User: The target is the bacterial large ribosomal subunit protein bL17.

Target sequence: MATRRLGRQTGHRMALLRNLAANLFTHGKITTTEAKAKEVARTADKLITLAAKGDLHSRRLVLSFLPDKEVVTKLFDTLGPDYKGREAGASGGRGGRTRIVRKGPRRGDGAPMVILELV

Starting nanobody, numbered sequentially along the chain: QVQLQESGGGLVQPGGSLRLSCAASGFTIIGYIMSWVRQAPGEGREWVSSIIVILDLKYYADSVKGRFTIARDNVKNTLYLLMDSLKSDDTAVYYCARLKFVGNDLEVDYWGQGTQVTVSS

The predicted pose of the binder on its target:
């Protein structure tokens, strides 16, 4: 039986979210639409929380989602510990883990574009 | 080792409600994309709803949007489908499914055994 009845557009949207999150962790920033950036920011925050926890269970959960073992390694060995070591300034001042910088509408369809950055 | 066991199906009148459950064992659902898929008699399988559990992101087929709600209980490792305003067209066997990426495509890697929902006056 064919499984393509899983809502093909929905599957593509999930794959895009996964790939944008991976690119954010690899490069530290991505350029995308504002709507997509908000979704990726929430995704990144949850994945960083797991990486800050750093146990094997959390690593296995993230491996089930992200496309690339090297990205997961960077997340758990570098980014997670860095965020875990950050102190109350991040919590007290709501330093957050990402920021959105607006670039204005793109040519063609006018979609509002942003840069999403790890901070 | 991986198992998905659905329950909660039954006979209900049009306009009624049911809650389906899918108890997962051999893995924790929080790290996966989980789905409900249904199959009416004599028809192919139709996607109903999915959740990226770690993100709590929920998606619905147009045919059920506004009437069905996908939910989960991470403590019980259980996925739910809350079905309201049921119609005769909702009559089907409902399957819980775990999904995996194959490249940029999502495919089912484990199916449950199914639970029958019958909407009939």
């Amino acid at each position: 039986m064919a499984t393509r009845r899983l809502g093909r557009q929905t599957g593509h949207r999930m794959a895009l979210l996964r790939n944008l999150a991976a690119n954010l962790f690899t490069h530290g920033k991505i350029t995308t639409t504002e709507a997509k950036a908000k979704e990726v920011a929430r995704t990144a925050d949850k994945l960083i929380t797991l990486a800050a926890k750093g146990d094997l269970h959390s690593r296995r959960l993230v491996l089930s989602f992200l496309p690339d073992k090297e990205v997961v390694t960077k997340l758990f060995d570098t980014l997670g510990p860095d965020y875990k070591g950050r102190e109350a300034g991040a919590s007290g001042g709501r330093g957050g883990r990402t920021r959105i910088v607006r670039k204005g509408p793109r040519r063609g369809d006018g979609a509002p574009m942003v840069i999403l950055e790890l901070v | 080792q991986v198992q998905l066991q659905e329950s909660g199906g039954g006979l209900v009148q049009p306009g009624g409600s049911l809650r389906l459950s899918c108890a997962a064992s051999g893995f924790t659902i929080i790290g996966y994309i989980m789905s409900w898929v249904r199959q009416a008699p004599g028809e192919g399988r139709e996607w109903v709803s999915s959740i990226i559990v770690i993100l709590d992101l929920k998606y619905y087929a147009d045919s059920v949007k506004g009437r069905f709600t996908i939910a989960r209980d991470n403590v019980k490792n259980t996925l739910y489908l809350l079905m309201d305003s049921l119609k005769s067209d909702d009559t089907a066997v409902y399957y819980c499914a775990r999904l995996k990426f194959v490249g940029n495509d999502l495919e089912v890697d484990y199916w449950g055994q199914g639970t029958q929902v019958t909407v009939s006056s």

Advisor: All structures here are computed rather than measured, as is every verdict on whether a mutation helps binding, harms it or leaves it alone.

User: What does F101Q do in the nanobody's CDR3?

Advisor: F101 lies against M14, A15 and R18 on a target helix. Replacing it with glutamine is predicted to weaken binding greatly, and the variant has no reliable modelled placement on the target. The ring probably covers a nonpolar patch that a smaller, polar amide covers poorly. The starting design remains the parent, the best design so far.

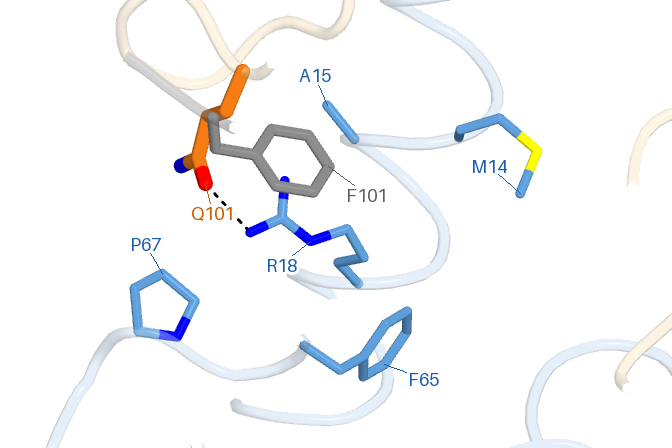
F101Q beside target M14, A15, R18, F65 and P67, with the old side chain gray, the new one orange and target residues blue. Throughout, dashed lines are the polar contacts of just the one model drawn; some don't hold up in repeat predictions, and the text doesn't count them.

User: What about E107T, further along CDR3?

Advisor: E107 only grazes target T3. The variant is expected to be a stronger binder and becomes the parent. Threonine makes no lasting contact with the target, so the contacts do not explain the gain.

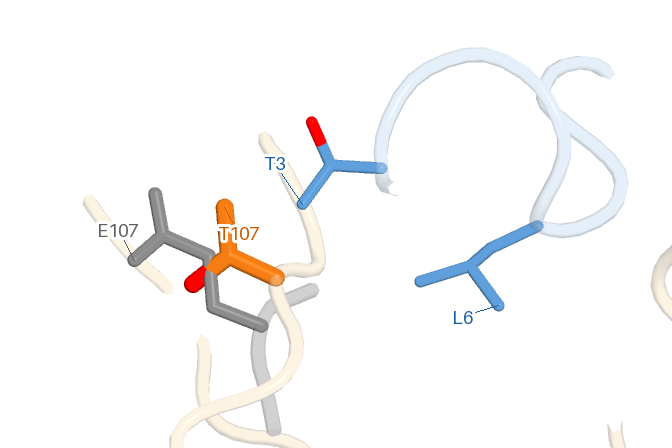
E107T with target T3 and L6.

User: How does Y59D in CDR2 fare together with G103V in CDR3?

Advisor: Y59 rests on target T10, R13 and M14 and hydrogen bonds to E39, while G103 just brushes target R18. The pair is predicted to be damaging, so the parent stays.

D59 keeps T10 and forms a salt bridge with R13, and the V103 backbone hydrogen bonds to R18. The nanobody also shifts, bringing its S50 against target M14 and taking its L55 off target T43. The new polar contacts may not repay the loss of the aromatic ring, though either mutation could be responsible.

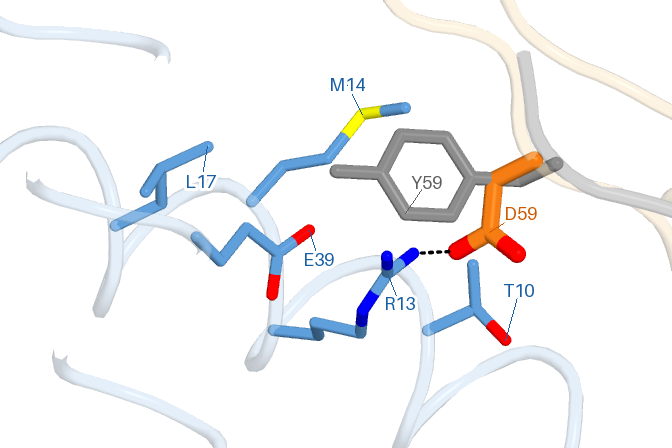
Y59D with target T10, R13, M14, L17 and E39.

User: And G31L in CDR1 with L106V in CDR3?

Advisor: The G31 backbone hydrogen bonds to target S64, and L106 sits against target G11 and M14. Together the mutations are predicted to strengthen binding, and both are carried forward.

L31 lies against target L61 and S64, V106 keeps the contacts leucine had, and the nanobody's F101 now reaches target F65. Added nonpolar contact may explain the gain, but it cannot be assigned to either mutation alone.

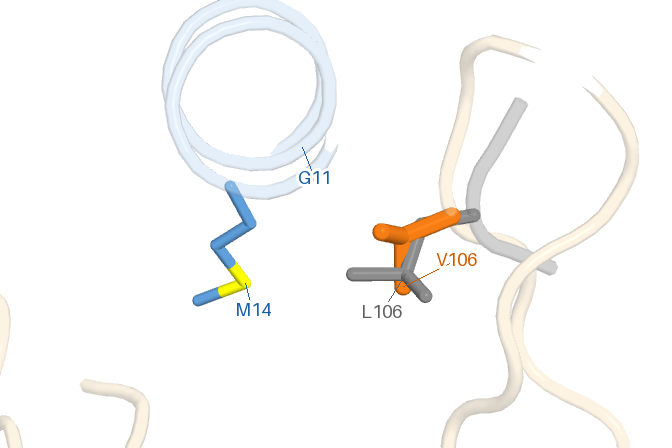
L106V beside target G11 and M14.

User: What happens with I30S in CDR1?

Advisor: I30 leans on target L61. Serine is predicted to be tolerated, with no clear gain, so the parent keeps isoleucine. S30 only skims target L61 and S64. Elsewhere, the nanobody's L55 gains contact with target L47 and its W47 loses target G7. A large hydrophobic side chain seems dispensable at position 30.

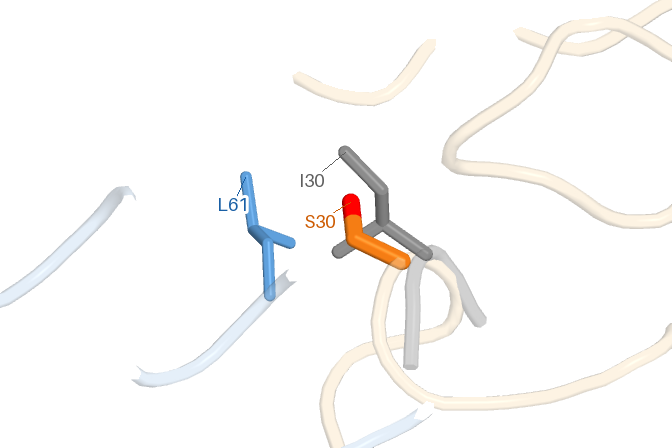
I30S next to target L61.

User: What of the neighboring CDR3 mutations D105T and V106N?

Advisor: D105 touches target H12 and hydrogen bonds to it, while V106 covers target G11 and M14. This variant is expected to be a much weaker binder and is set aside. No dependable bound structure emerges. Losing the bond to histidine could matter, as could placing a polar amide against methionine, and the two effects cannot be separated here.

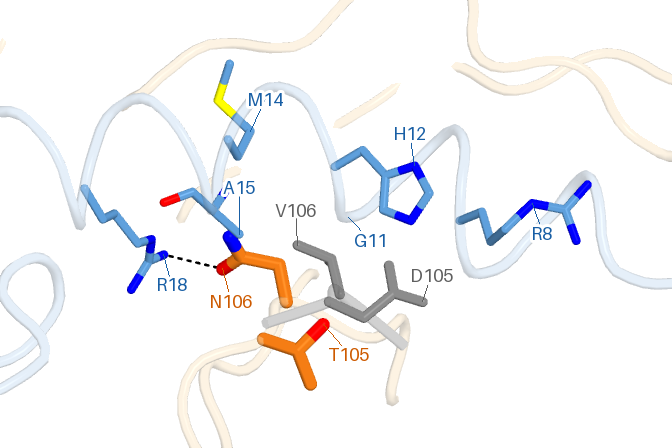
V106N and D105T with target R8, G11, H12, M14, A15 and R18.

User: Suppose L31D is combined with I52Y in CDR2.

Advisor: L31 contacts target L61 and S64, and I52 sits against target M14 and F65. The combination is predicted to be severely damaging, and the parent is retained. With no trustworthy placement, the reason is an inference: tyrosine may be too bulky for the space by M14 and F65, or aspartate may pay a cost for shedding water beside L61.

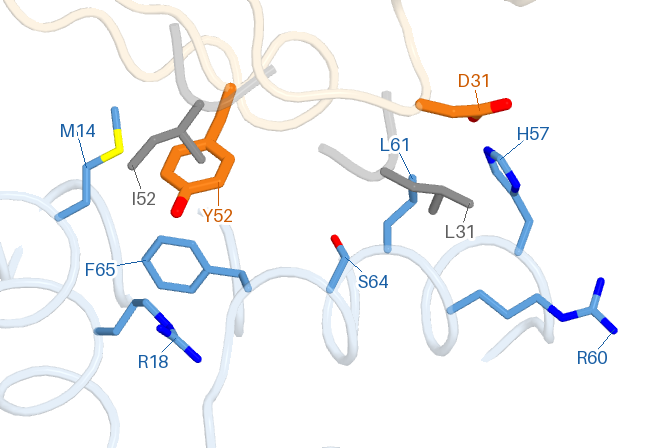
I52Y and L31D with target M14, R18, H57, R60, L61, S64 and F65.

User: How about I30N with S50H in CDR2?

Advisor: I30 rests on target L61, and S50 hardly reaches target M14. These mutations are predicted to weaken binding sharply, so neither is kept.

N30 still touches L61, H50 meets target L6, T10 and M14, and the backbone of the nanobody's L31 gains a hydrogen bond to target S64. The added contacts do not explain the loss. Since position 30 accepts serine, suspicion falls more on histidine, which may crowd the interface or bury polar atoms without partners, but it is not tested alone.

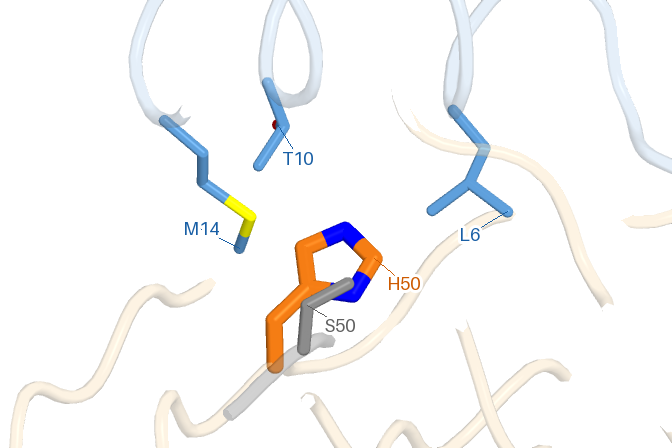
S50H with target L6, T10 and M14.

User: What is the prediction for Y59N plus V106D?

Advisor: Y59 spans target T10, R13 and M14 and bonds to E39, and V106 adjoins target G11 and M14. A far weaker binder is expected, and the parent stands. The variant cannot be placed with confidence. Both mutations remove nonpolar surface from around M14, and aspartate would bring a charge close to it, which is probably costly.

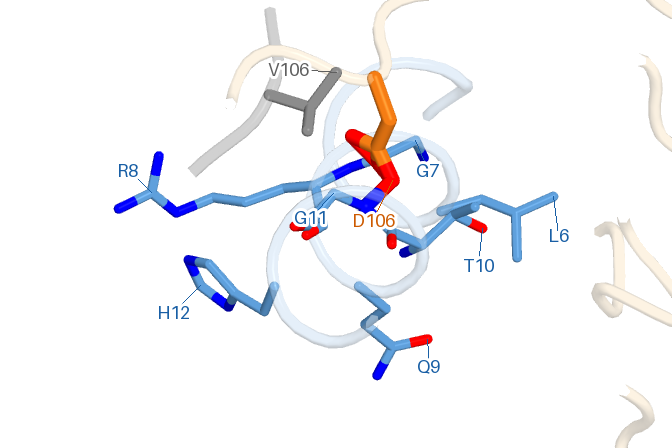
V106D with target L6, G7, R8, Q9, T10, G11 and H12.

User: What does L55Q do on its own in CDR2?

Advisor: L55 nestles among target T43, K46 and F65, with a backbone hydrogen bond to K46. Glutamine is predicted to be highly damaging and is not adopted. The bound arrangement becomes uncertain. Glutamine is near leucine in size and could offer the same backbone bond, so the loss suggests that this site needs a nonpolar side chain.

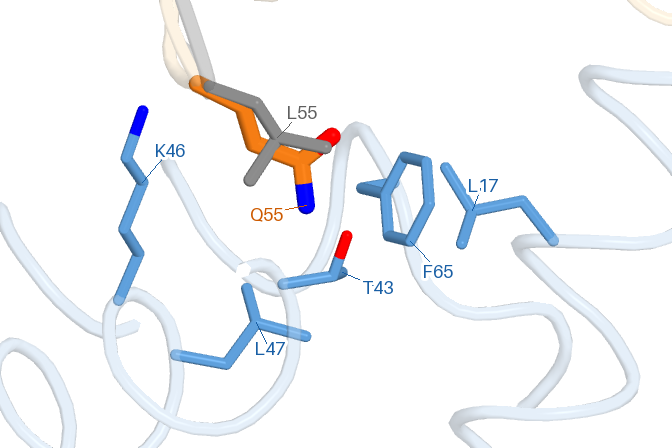
L55Q laid onto the parent's pose, with target L17, T43, K46, L47 and F65.

User: And L55W at the same position?

Advisor: This replaces the same leucine against target T43, K46 and F65. Tryptophan is also predicted to weaken binding greatly, so leucine stays. Again there is no convincing bound structure. Hydrophobic character alone appears insufficient, and the broad, rigid indole probably does not fit the space that leucine fills.

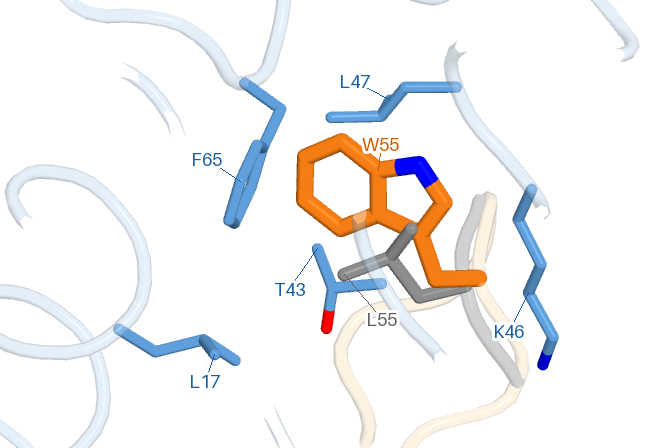
L55W laid onto the parent's pose, with target L17, T43, K46, L47 and F65.

User: Back in CDR1, how does L31A compare?

Advisor: L31 lies along target L61 and S64. The alanine variant is expected to be about as strong a binder as the parent, which is retained. A31 gives up that packing and makes a backbone hydrogen bond to S64, as glycine does in the starting design. Leucine's bulk therefore seems optional, a reason not to credit it alone for the gain from G31L with L106V.

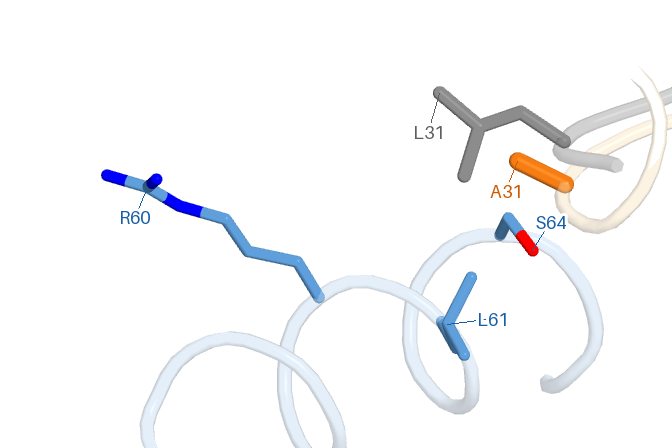
L31A beside target R60, L61 and S64.

User: What about I33E in CDR1 with D56Y in CDR2?

Advisor: I33 contacts target M14, while D56 makes only glancing contact with target K46. The pair is predicted to be very damaging and is dropped. No reliable complex is available to inspect. A glutamate against M14 is a plausible cause, though losing an acidic residue near K46 or adding a bulky ring there may also contribute.

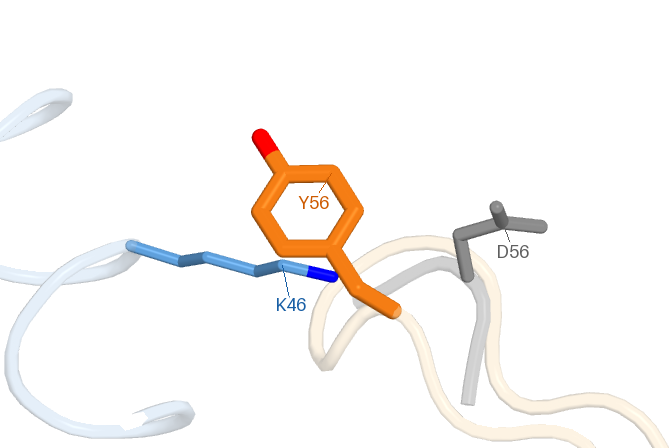
D56Y laid onto the parent's pose, with target K46.

User: How does Y59V do alongside G103N?

Advisor: Y59 lies over target T10, R13 and M14 with its hydrogen bond to E39, and G103 scarcely meets target R18. This is expected to be a much weaker binder, leaving the parent unchanged. Its position on the target is unresolved. Valine has neither the reach nor the hydroxyl of tyrosine, which may explain the loss, although an effect of asparagine cannot be excluded.

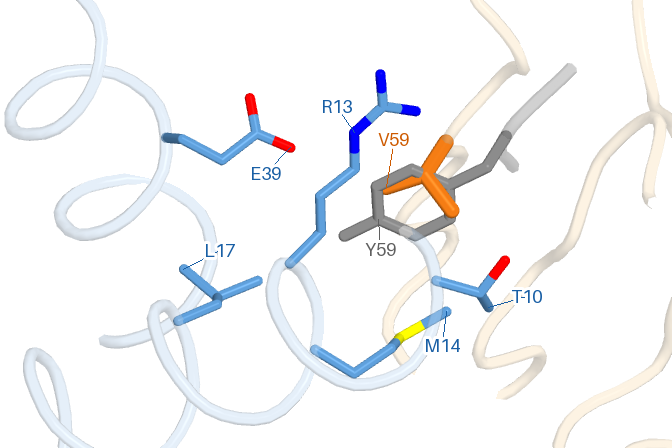
Y59V with target T10, R13, M14, L17 and E39.

User: What if CDR1 takes both I30P and L31R?

Advisor: Both original residues touch target L61, and L31 also touches target S64. The double mutation is predicted to be tolerated, but it does not displace the parent.

P30 only grazes L61, and R31 hydrogen bonds to S64 through its backbone. In CDR2, I54 gains contact with target V62 and L55 with target L47. These CDR1 positions seem permissive, perhaps because their side chains can turn toward solvent.

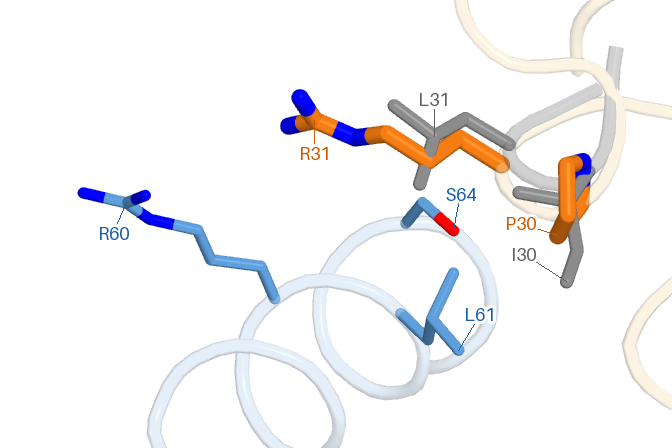
L31R and I30P with target R60, L61 and S64.

User: What does I54P do in CDR2?

Advisor: I54 sits against target L50 and L61. Proline is predicted to be advantageous, and this variant becomes the parent.

P54 keeps only L61, but contacts change around it. The nanobody's L31 reaches target R60, its L57 meets target K46, and its L55 trades target T43 for L47. Proline restricts the backbone, so it may hold CDR2 in a shape that seats its neighbors better.

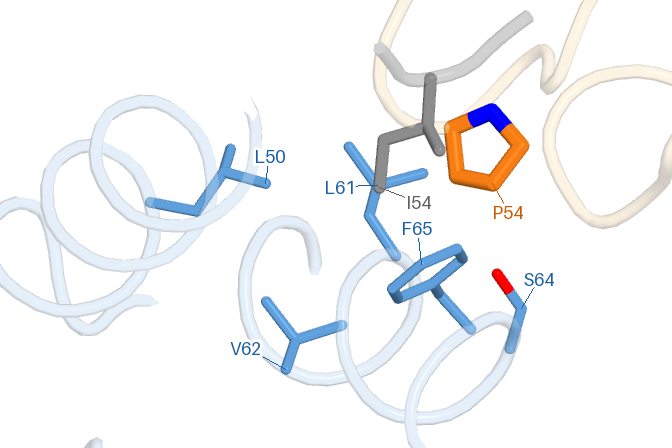
I54P with target L50, L61, V62, S64 and F65.

User: And G103A by itself?

Advisor: In this parent, G103 lightly brushes target A15. Alanine is predicted to leave binding about the same, so glycine stays. A103 makes only faint contact with target A15 and R18. There appears to be room for a methyl group but little for it to grip, which does not settle whether valine or asparagine would be harmless.

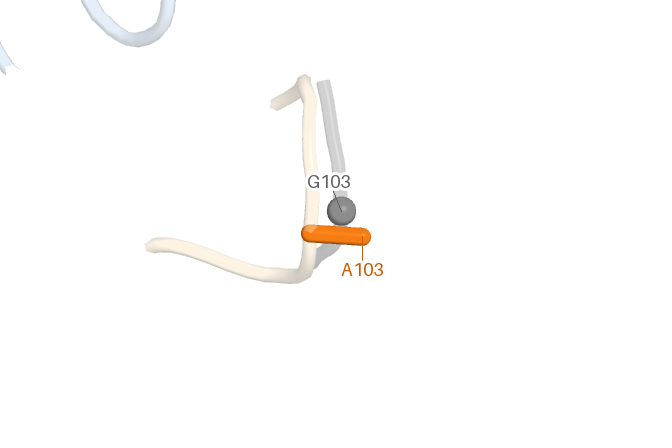
G103A, with no target residue close enough to be drawn.

User: What comes of L55M with Y59T?

Advisor: L55 now contacts target K46, L47 and F65, with its backbone bonded to K46. Y59 still covers target T10, R13 and M14 and bonds to E39. Changing both is predicted to weaken binding severely, and neither change is kept.

The variant has no well-defined bound position. Threonine probably cannot span the surface that tyrosine covers, and flexible methionine may fit less snugly than leucine. Whether methionine alone would be accepted remains open.

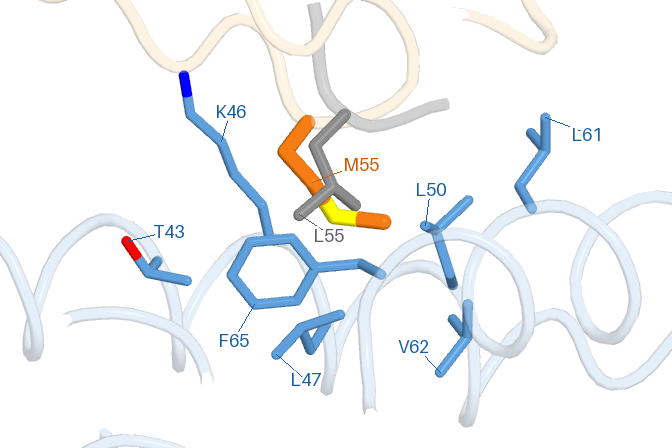
L55M with target T43, K46, L47, L50, L61, V62 and F65.

User: How about I30E in CDR1 with L57I in CDR2?

Advisor: I30 touches target L61, and L57 lies against target T43 and K46. The variant is expected to be a stronger binder, and both mutations are carried forward.

E30 keeps the L61 contact and adds a hydrogen bond to target H57, while the nanobody's I57 retains T43 and K46. Glutamate may suit this spot because its carbon stem can rest on leucine while its carboxylate reaches histidine. Isoleucine's different branching could also help, so neither gets sole credit.

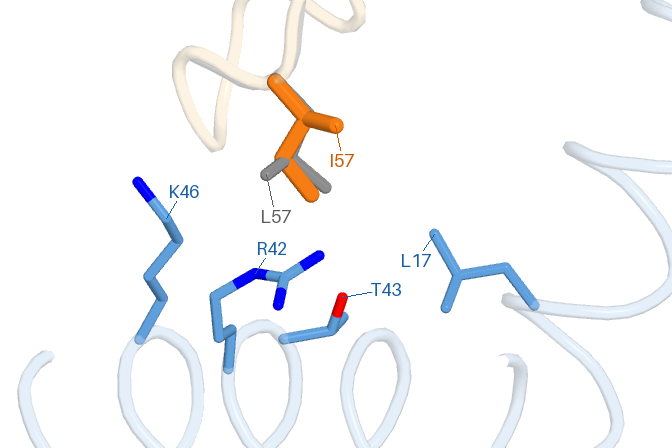
L57I with target L17, R42, T43 and K46.

User: Which design is best overall?

Advisor: It is the one carrying I30E, G31L, I54P, L57I, L106V and E107T. It is expected to be a much stronger binder than the starting nanobody, and its interface is predicted with confidence.

Its sequence: QVQLQESGGGLVQPGGSLRLSCAASGFTIELYIMSWVRQAPGEGREWVSSIIVPLDIKYYADSVKGRFTIARDNVKNTLYLLMDSLKSDDTAVYYCARLKFVGNDVTVDYWGQGTQVTVSS

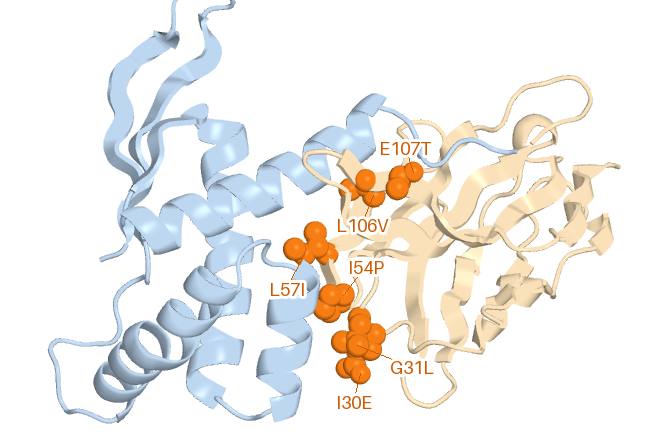
The whole final complex, with the target pale blue, the binder pale orange and side chains that differ from the start as orange spheres.

User: What does this target want from a binder?

Advisor: The predictions favor well-fitted nonpolar side chains around target M14 and F65. The nanobody supplies an aromatic F101 and a leucine at 55, the two best supported by single mutations, along with aliphatic I33, I52 and V106. Tyrosine at 59 adds a ring over target R13 and M14 and a hydrogen bond to E39. Every variant that replaces it fares worse, though each also carries a second mutation.

Around that core, the predictions favor proline at 54, threonine over glutamate at 107, and glutamate at 30 paired with isoleucine at 57. The nanobody's W47 and L99 cover target L6, and its N104 hydrogen bonds to target N19, but their importance is untested. Positions 30 and 31 accept varied side chains, and 103 accepts alanine.

The predictions argue against glutamine at 101 or 55 and tryptophan at 55. Less certainly, because the evidence comes from paired mutations, they also disfavor polar or charged residues at 33 and 106, short side chains at 59, and bulky rings at 50 and 52.